# Antibody Fv variants against NrdI

The target is NrdI, the class Ib ribonucleoside-diphosphate reductase assembly flavoprotein.

Target sequence: MLIVYASRTGNVGLFARRLPYPTLKLTTELRVDEPYILVTYTDKIGEVPAKTRAFLTHNNEYLRGVAASGNRNFGPAYALAADQISNQYGVPIVCKFELAGTPTDIQKFTEGVSALVTNV

Starting Fv, with VH and VL each numbered sequentially: VH: EVQLVESGGGLVKPGGSLRLSCAASGFTVSSSSMHWVRQAPGKGLEWVSSIGRISGSTYYADSVKGRFTISRDNSGNSLFLQMNSLRVEDTAVYYCARNYRPPGLTGSWLSLANWGQGTLVTVSS VL: QSVLTQTPSASGTPGQRVTISCSGSRSLIGGGYVYWFQQFPGAAPQLLIYRNNNRPSGVPARFSGSKSDTSASLAISGLRSEDEAHYYCAASDRITVNGVFGGGTKVTVL

The predicted pose of the binder on its target:
Amino acid sequence: MLIVYASRTGNVGLFARRLPYPTLKLTTELRVDEPYILVTYTDKIGEVPAKTRAFLTHNNEYLRGVAASGNRNFGPAYALAADQISNQYGVPIVCKFELAGTPTDIQKFTEGVSALVTNV
Amino acid sequence: EVQLVESGGGLVKPGGSLRLSCAASGFTVSSSSMHWVRQAPGKGLEWVSSIGRISGSTYYADSVKGRFTISRDNSGNSLFLQMNSLRVEDTAVYYCARNYRPPGLTGSWLSLANWGQGTLVTVSS
Amino acid sequence: QSVLTQTPSASGTPGQRVTISCSGSRSLIGGGYVYWFQQFPGAAPQLLIYRNNNRPSGVPARFSGSKSDTSASLAISGLRSEDEAHYYCAASDRITVNGVFGGGTKVTVL
Repeated sequence: MLIVYASRTGNVGLFARRLPYPTLKLTTELRVDEPYILVTYTDKIGEVPAKTRAFLTHNNEYLRGVAASGNRNFGPAYALAADQISNQYGVPIVCKFELAGTPTDIQKFTEGVSALVTNV
Repeated sequence: EVQLVESGGGLVKPGGSLRLSCAASGFTVSSSSMHWVRQAPGKGLEWVSSIGRISGSTYYADSVKGRFTISRDNSGNSLFLQMNSLRVEDTAVYYCARNYRPPGLTGSWLSLANWGQGTLVTVSS
Repeated sequence: QSVLTQTPSASGTPGQRVTISCSGSRSLIGGGYVYWFQQFPGAAPQLLIYRNNNRPSGVPARFSGSKSDTSASLAISGLRSEDEAHYYCAASDRITVNGVFGGGTKVTVL
């Protein structure tokens, strides 16, 4: 499973480097023609980053799931980029995390991806 | 000119193994998502397996999962299908196919614009 | 158990319009993309329509695709004798990635 990630401060990049999957940094010019999971940050208060929105305009066919970083201090707006993408494209939320994520967040992500590629 | 040439088909007993090869020319095999599709004699098409262009991640139909392995050799510009624990229902012509991706456009998982001629696998006692 | 169902045959005379149907679930058709392949006897399939209604370079404009929530159609306008072939619809399950082909439709030119 390919992981495509968007990172502003480097935190999502650090999260992605710990994953046991091939990873690729998002650009607006990138075109993906195989199944992938998106890992994005949440911009401002609960917004999908403009770069992530632009990418998804051209690449949503192969999107299979989404994870997002956020800040728990935003309460209901915590990692809302994942919720917005999930609702717009009909894909599951695999994981929400803060900063670069914990070992538990990595395990939750890996288990979520495994559930997507199995028939159970 | 893009060409795909399958080989390695033949007659095998149930429970046996075969390795199919697909030699690619006119493009680099790593530049496209690659697929195996089969067709039982007198029947329709069935997707078997895929390998992703970017990641090299592999995907399988439920009917072959755990028995078949797709791989590619970028230096030899070839695609392979290792078939183990073969069953009578695996009898088919096996095609390799290339995902078409026009420059500047997003490819599509089943945009299979280039096909080989196929290689016949017969599983019979 | 994702399934695409096609009528087994269709026919027409030269110059007529022939329509081939493909039925399936909303997750296969309405929520996804439909593809069409043409296969002549003894030959490999060829891509005819991708992403519902797009023609690859070299495919004549008389071939067109359309879809609704649970059905997709291939139309052949101005039918020609060289259009006699088997036609397959295909879709990918958005969640499992599994490719699904219809059973095929044989088009006969009378």

All structures and effects on binding described here come from computational prediction, not from laboratory measurement.

## 1. VL Y33H

Binding with VL Y33H is predicted to hold. In the starting design, VL Tyr33 of CDR-L1 rests against Glu61, an acidic residue in a target loop. Histidine keeps that contact with a smaller ring and adds a hydrogen bond to the glutamate. Meanwhile, nearby VL Tyr35 loses its own hydrogen bond to Glu61, so the gain and the loss may cancel. The starting design remains the current lead.

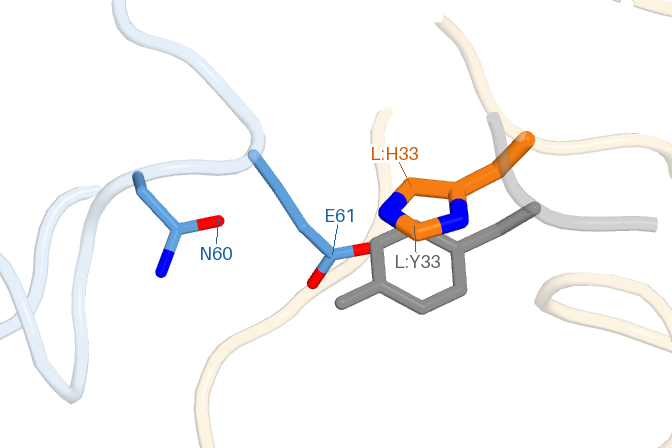
VL Y33H beside target Asn60 and Glu61, with the old side chain in gray, the new one in orange and the target residues in blue. These views use one predicted model apiece and draw its polar contacts as dashes; a bond that most other predictions lack is treated as absent in the text.

## 2. VH Y59F and VL R51E

For VH Y59F with VL R51E, the predicted effect on binding is unfavorable. In the current lead, VH Tyr59 of CDR-H2 lies against target Pro35, and VL Arg51 of CDR-L2 forms a salt bridge with target Glu61. The variant cannot be placed reliably on the target, so its new contacts are unknown.

Phenylalanine removes only a hydroxyl, whereas glutamate replaces an attraction to Glu61 with a likely repulsion. The charge reversal is the more obvious suspect, but neither change is tested alone. Both are dropped.

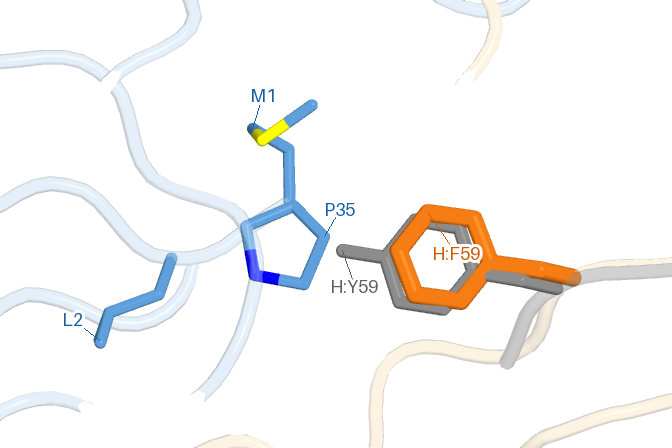
VH Y59F with target Met1, Leu2 and Pro35.

## 3. VL R51S

VL R51S comes out with essentially no effect on predicted binding. The salt bridge from VL Arg51 to target Glu61 gives way to a hydrogen bond from the serine. VL Tyr33 gains a hydrogen bond to target Asn60, VL Tyr35 loses its bond to Glu61, and VH Arg101 comes close to the like charge of target Arg31.

A positive charge at VL position 51 therefore seems dispensable, at least when a neutral polar group can still reach the glutamate. The current lead is unchanged.

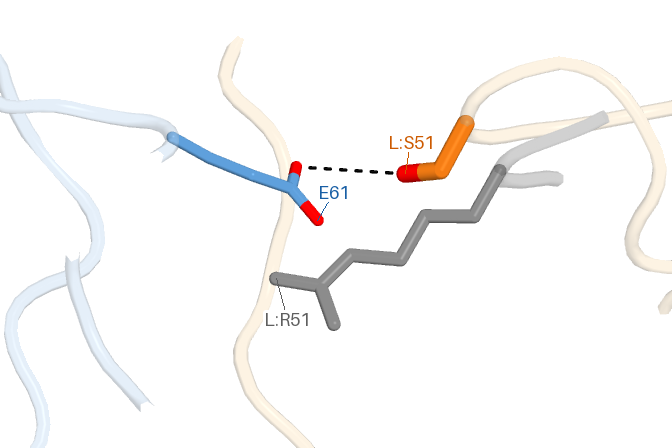
VL R51S with target Glu61.

## 4. VH S108D

Predicted binding worsens with VH S108D. VH Ser108, in CDR-H3, hydrogen-bonds to target Glu61 and uses its backbone to bond with target Tyr62. With aspartate there, no dependable model of the complex emerges. A carboxylate next to Glu61 could be repelled, but aspartate is also larger than serine and may simply fit this part of the loop poorly. Serine stays.

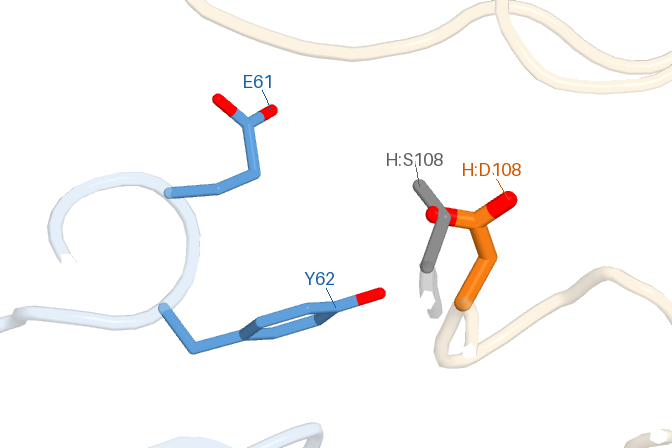
VH S108D with target Glu61 and Tyr62.

## 5. VL Y33F

Against this target, VL Y33F is predicted to be neutral. Phenylalanine leans on target Glu61 just as VL Tyr33 does, and no other contacts shift. The tyrosine hydroxyl thus appears to contribute little. Tyrosine, histidine and phenylalanine all fare alike here, which suggests that the site does not distinguish much among flat rings. The current lead keeps its tyrosine.

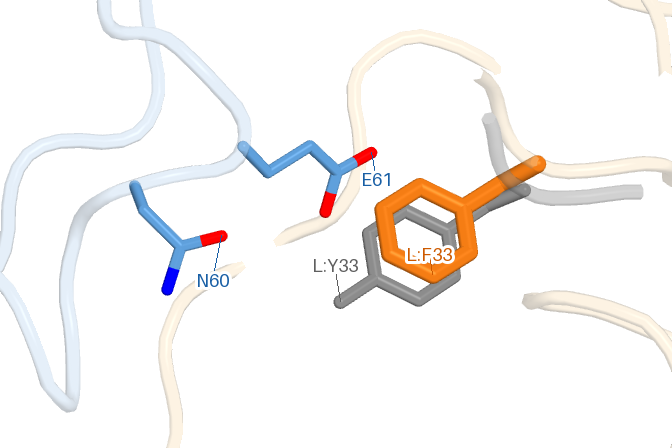
VL Y33F with target Asn60 and Glu61.

## 6. VL D93Q

The computed effect of VL D93Q on binding is negligible. VL Asp93, in CDR-L3, only grazes target Arg64. The longer, uncharged glutamine settles against Val120 at the target's C-terminus, while the hydrogen bond from VL Tyr35 to target Glu61 disappears.

The aspartate has no salt bridge to give up, which may be why removing its charge costs nothing evident. Touching the end of the target chain brings no net gain either, and the change is not kept.

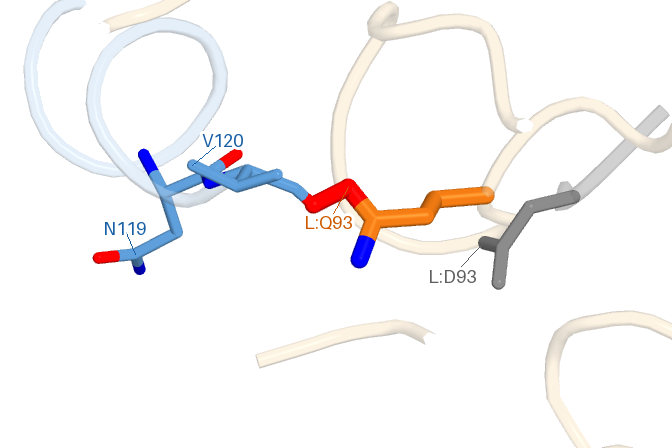
VL D93Q with target Asn119 and Val120.

## 7. VH Y59W and VL R94L

Binding is predicted to weaken with VH Y59W and VL R94L together. In the current lead, VH Tyr59 contacts target Pro35. VL Arg94, in CDR-L3, hydrogen-bonds to the backbone of target Asn60, and its own backbone bonds to target Arg64. The variant's position on the target is too uncertain to read contacts from.

Tryptophan may be too bulky beside the proline, and leucine cannot make the arginine's side-chain hydrogen bond. Either or both could account for the decline, and neither is carried forward.

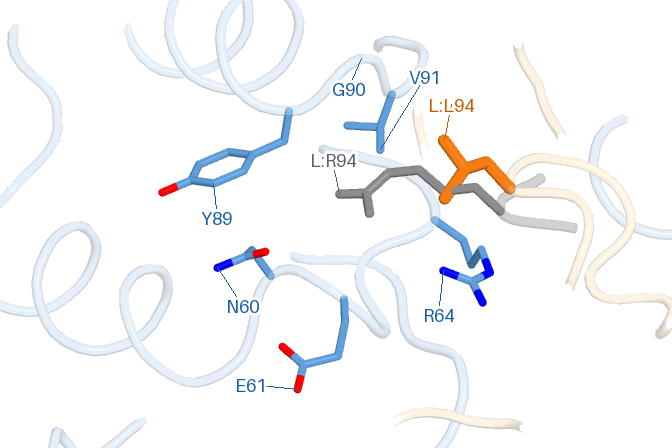
VL R94L with target Asn60, Glu61, Arg64, Tyr89, Gly90 and Val91.

## 8. VH I54L

The prediction for VH I54L is favorable. VH Ile54, in CDR-H2, sits against a largely hydrophobic patch formed by target Leu2 and Leu24, both in strands, and Val32 in a loop. It also touches target Glu34 and hydrogen-bonds to it through the backbone. Leucine keeps all of these contacts, while VH Ser108 and VL Tyr35 lose their hydrogen bonds to target Glu61.

The contacts alone do not explain the improvement. Leucine has the same volume as isoleucine but branches one carbon farther from the backbone, which may fit the patch better. This variant becomes the current lead.

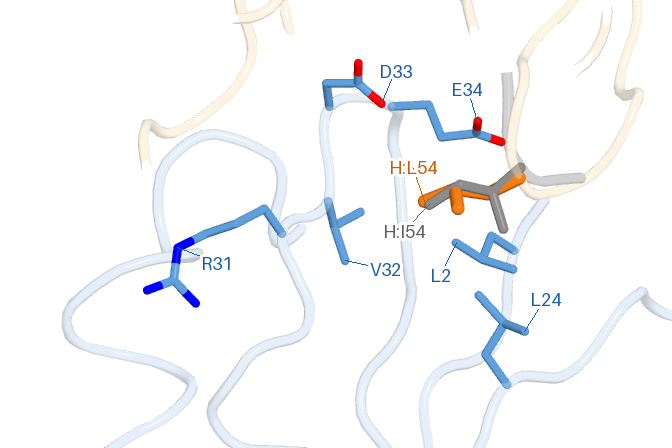
VH I54L with target Leu2, Leu24, Arg31, Val32, Asp33 and Glu34.

## 9. VH S108N

VH S108N has an unfavorable effect on modelled binding. In the current lead, VH Ser108 only brushes target Asp33 and Tyr62, yet replacing it with asparagine leaves no trustworthy placement for the Fv.

Asparagine is close to aspartate in size but carries no charge, so repulsion cannot be the shared reason that both do worse. Limited room or a disturbed CDR-H3 conformation would fit both results. Serine is retained.

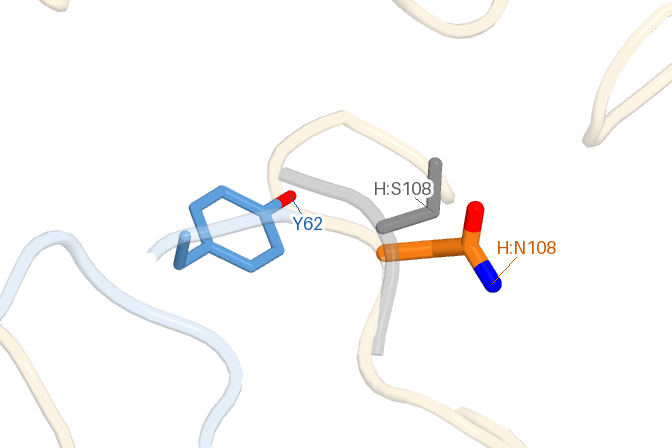
VH S108N with target Tyr62.

## 10. VH R101S

Predicted binding stays about level with VH R101S. VH Arg101, in CDR-H3, forms a salt bridge with target Asp33 in the starting design, but in the current lead it merely lies against that residue. Serine makes no lasting contact with the target. The arginine appears to add little at this stage, perhaps because VH Arg53 is also available to pair with Asp33. The current lead stands.

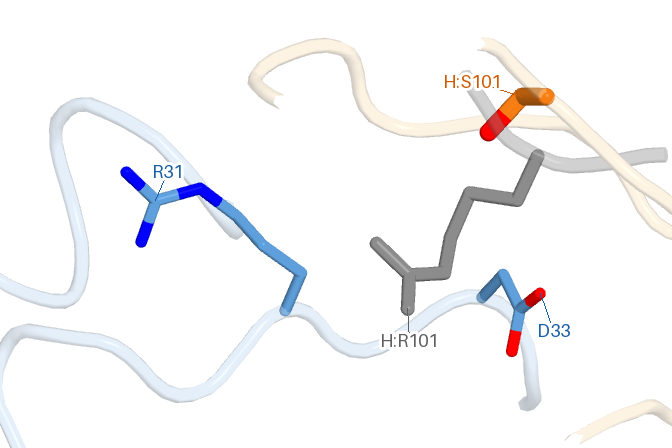
VH R101S with target Arg31 and Asp33.

## 11. VL N54Q

For VL N54Q, the prediction is no appreciable effect. Neither the original asparagine in CDR-L2 nor the glutamine contacts the target consistently. Lengthening an amide side chain by one carbon would be expected to matter little when it has no partner within reach. The change is not adopted.

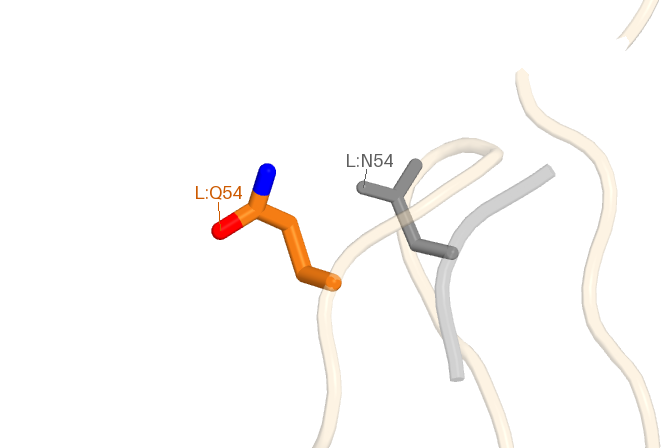
VL N54Q, with no target residue near enough to be drawn.

## 12. VH L54G

The computed effect of VH L54G on binding is strongly unfavorable. Glycine removes the entire side chain that VH Leu54 sets against target Leu2, Leu24, Val32 and Glu34, and the resulting complex cannot be modelled with confidence.

Glycine could in principle still make the backbone hydrogen bond to Glu34, so the likeliest cause is lost hydrophobic packing. Added flexibility in CDR-H2 may contribute too. Leucine stays in the current lead.

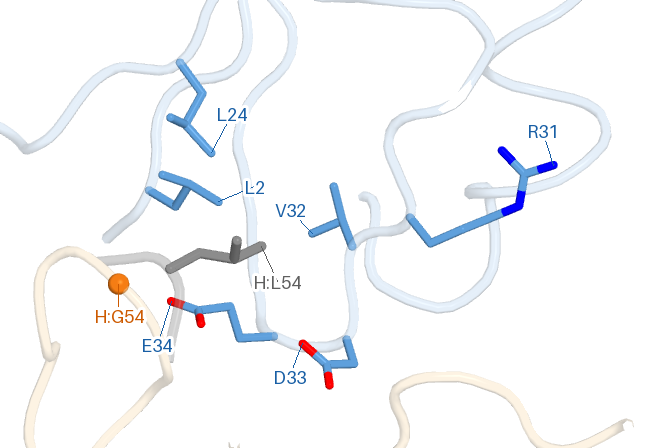
VH L54G laid onto the earlier design's pose, with target Leu2, Leu24, Arg31, Val32, Asp33 and Glu34.

## 13. VH G107Q and VL R94G

Predicted binding falls sharply with VH G107Q and VL R94G. In the current lead, VH Gly107 of CDR-H3 lightly touches target Asp33, Glu61 and Tyr62, and VL Arg94 makes a backbone hydrogen bond to target Arg64. The variant has no well-defined arrangement on the target.

Glutamine adds bulk where the loop passes close to the target, and glycine may loosen the CDR-L3 backbone that engages Arg64. Both variants that replace VL Arg94 do worse, but each carries a second change, so the arginine's importance remains unproven. Neither change is kept.

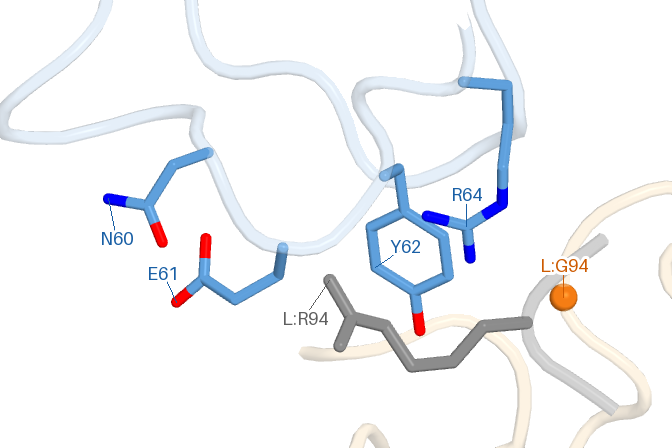
VL R94G with target Asn60, Glu61, Tyr62 and Arg64.

## 14. VH L54V

VH L54V is predicted to be unfavorable, though less so than glycine at the same position. VH Leu54 covers the patch of target Leu2, Leu24 and Val32, whereas the valine variant gives no reliable structure to compare. Valine is hydrophobic but one carbon smaller and branched next to the backbone, so it probably reaches less of that surface.

Leucine doing best, with isoleucine, valine and glycine all behind it, suggests that both size and shape count here. The current lead keeps leucine.

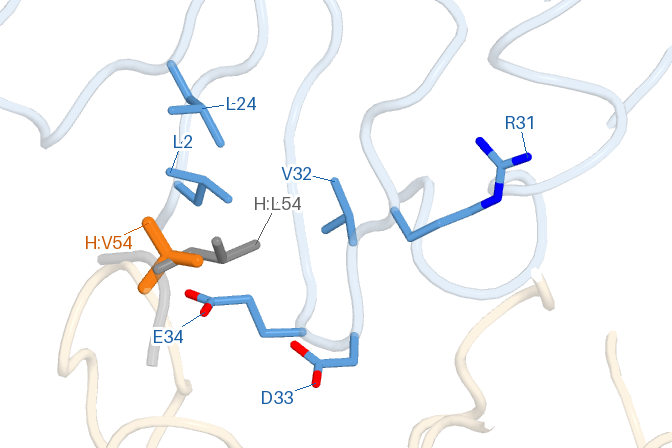
VH L54V with target Leu2, Leu24, Arg31, Val32, Asp33 and Glu34.

## 15. VH L105E and VL Y33S

VH L105E with VL Y33S has a strongly favorable effect on predicted binding. VL Ser33 replaces the tyrosine's packing against target Glu61 with hydrogen bonds from both its side chain and its backbone. In CDR-H3, VH Glu105 only skims target Arg31, as the leucine does, and forms no salt bridge despite the opposite charges.

Elsewhere in CDR-H3, VH Asn99 gains a hydrogen bond to target Asp33, and the backbone of VH Gly104 gains one to target Arg31. VH Arg53 no longer packs against Asp33 but still pairs with it through a salt bridge.

The small serine may let CDR-L1 approach Glu61 more closely, and the glutamate may help CDR-H3 settle near Arg31. Since neither change is tested alone, the gain belongs to the pair. Both enter the current lead.

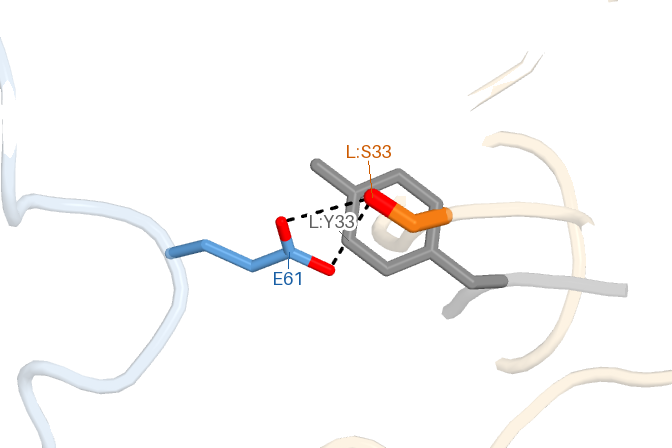
VL Y33S with target Glu61.

## The resulting design

The best design overall carries VH I54L, VH L105E and VL Y33S. Its predicted binding is far better than that of the starting Fv, although the modelled interface is only moderately confident.

Final sequence: VH: EVQLVESGGGLVKPGGSLRLSCAASGFTVSSSSMHWVRQAPGKGLEWVSSIGRLSGSTYYADSVKGRFTISRDNSGNSLFLQMNSLRVEDTAVYYCARNYRPPGETGSWLSLANWGQGTLVTVSS VL: QSVLTQTPSASGTPGQRVTISCSGSRSLIGGGSVYWFQQFPGAAPQLLIYRNNNRPSGVPARFSGSKSDTSASLAISGLRSEDEAHYYCAASDRITVNGVFGGGTKVTVL

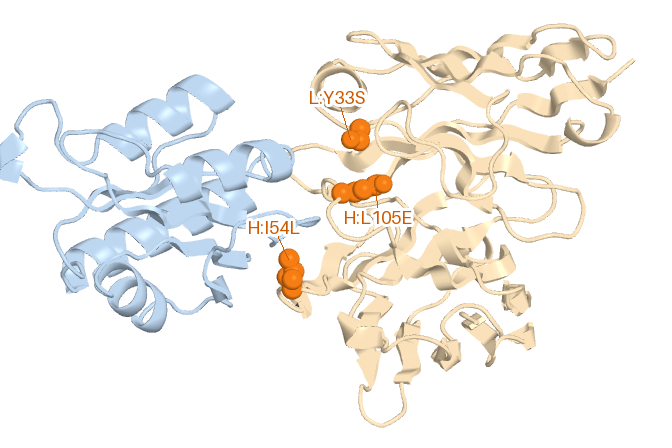
The whole final complex, with the target in pale blue, the Fv in pale orange and the side chains that differ from the start as orange spheres.

## What the predictions favor

The best-supported preference is for a sizeable aliphatic side chain at VH position 54, against target Leu2, Leu24 and Val32. Leucine is favored over isoleucine, and valine and especially glycine are best avoided. Its neighbors hold the adjoining target loop: VH Arg53 pairs with Asp33, VH Ser55 hydrogen-bonds to Glu34, and the backbone of this CDR-H2 stretch also bonds to Glu34. In CDR-H3, VH Asn99 and Gly104 bond to target Asp33 and Arg31, while VH Trp109 lies against Asp33, Glu34 and Tyr62. Apart from position 54, these residues are never varied, so their roles rest on modelled contacts alone.

At target Glu61, the predictions favor the small hydrogen-bonding VL Ser33, tested only together with VH Glu105. Exchanging one ring for another at VL position 33 gains nothing. CDR-L3 completes the interface, with the backbone of VL Arg94 bonded to target Arg64 and VL Val97 against target Pro35.

VH position 108 is best left as serine rather than aspartate or asparagine. Caution also applies to an acid at VL position 51, to bulk at VH position 107 and to replacing VH Tyr59 or VL Arg94, though these warnings all come from paired changes. Serine at VL position 51 or VH position 101, and glutamine at VL position 54 or 93, are each tolerated without improving predicted binding.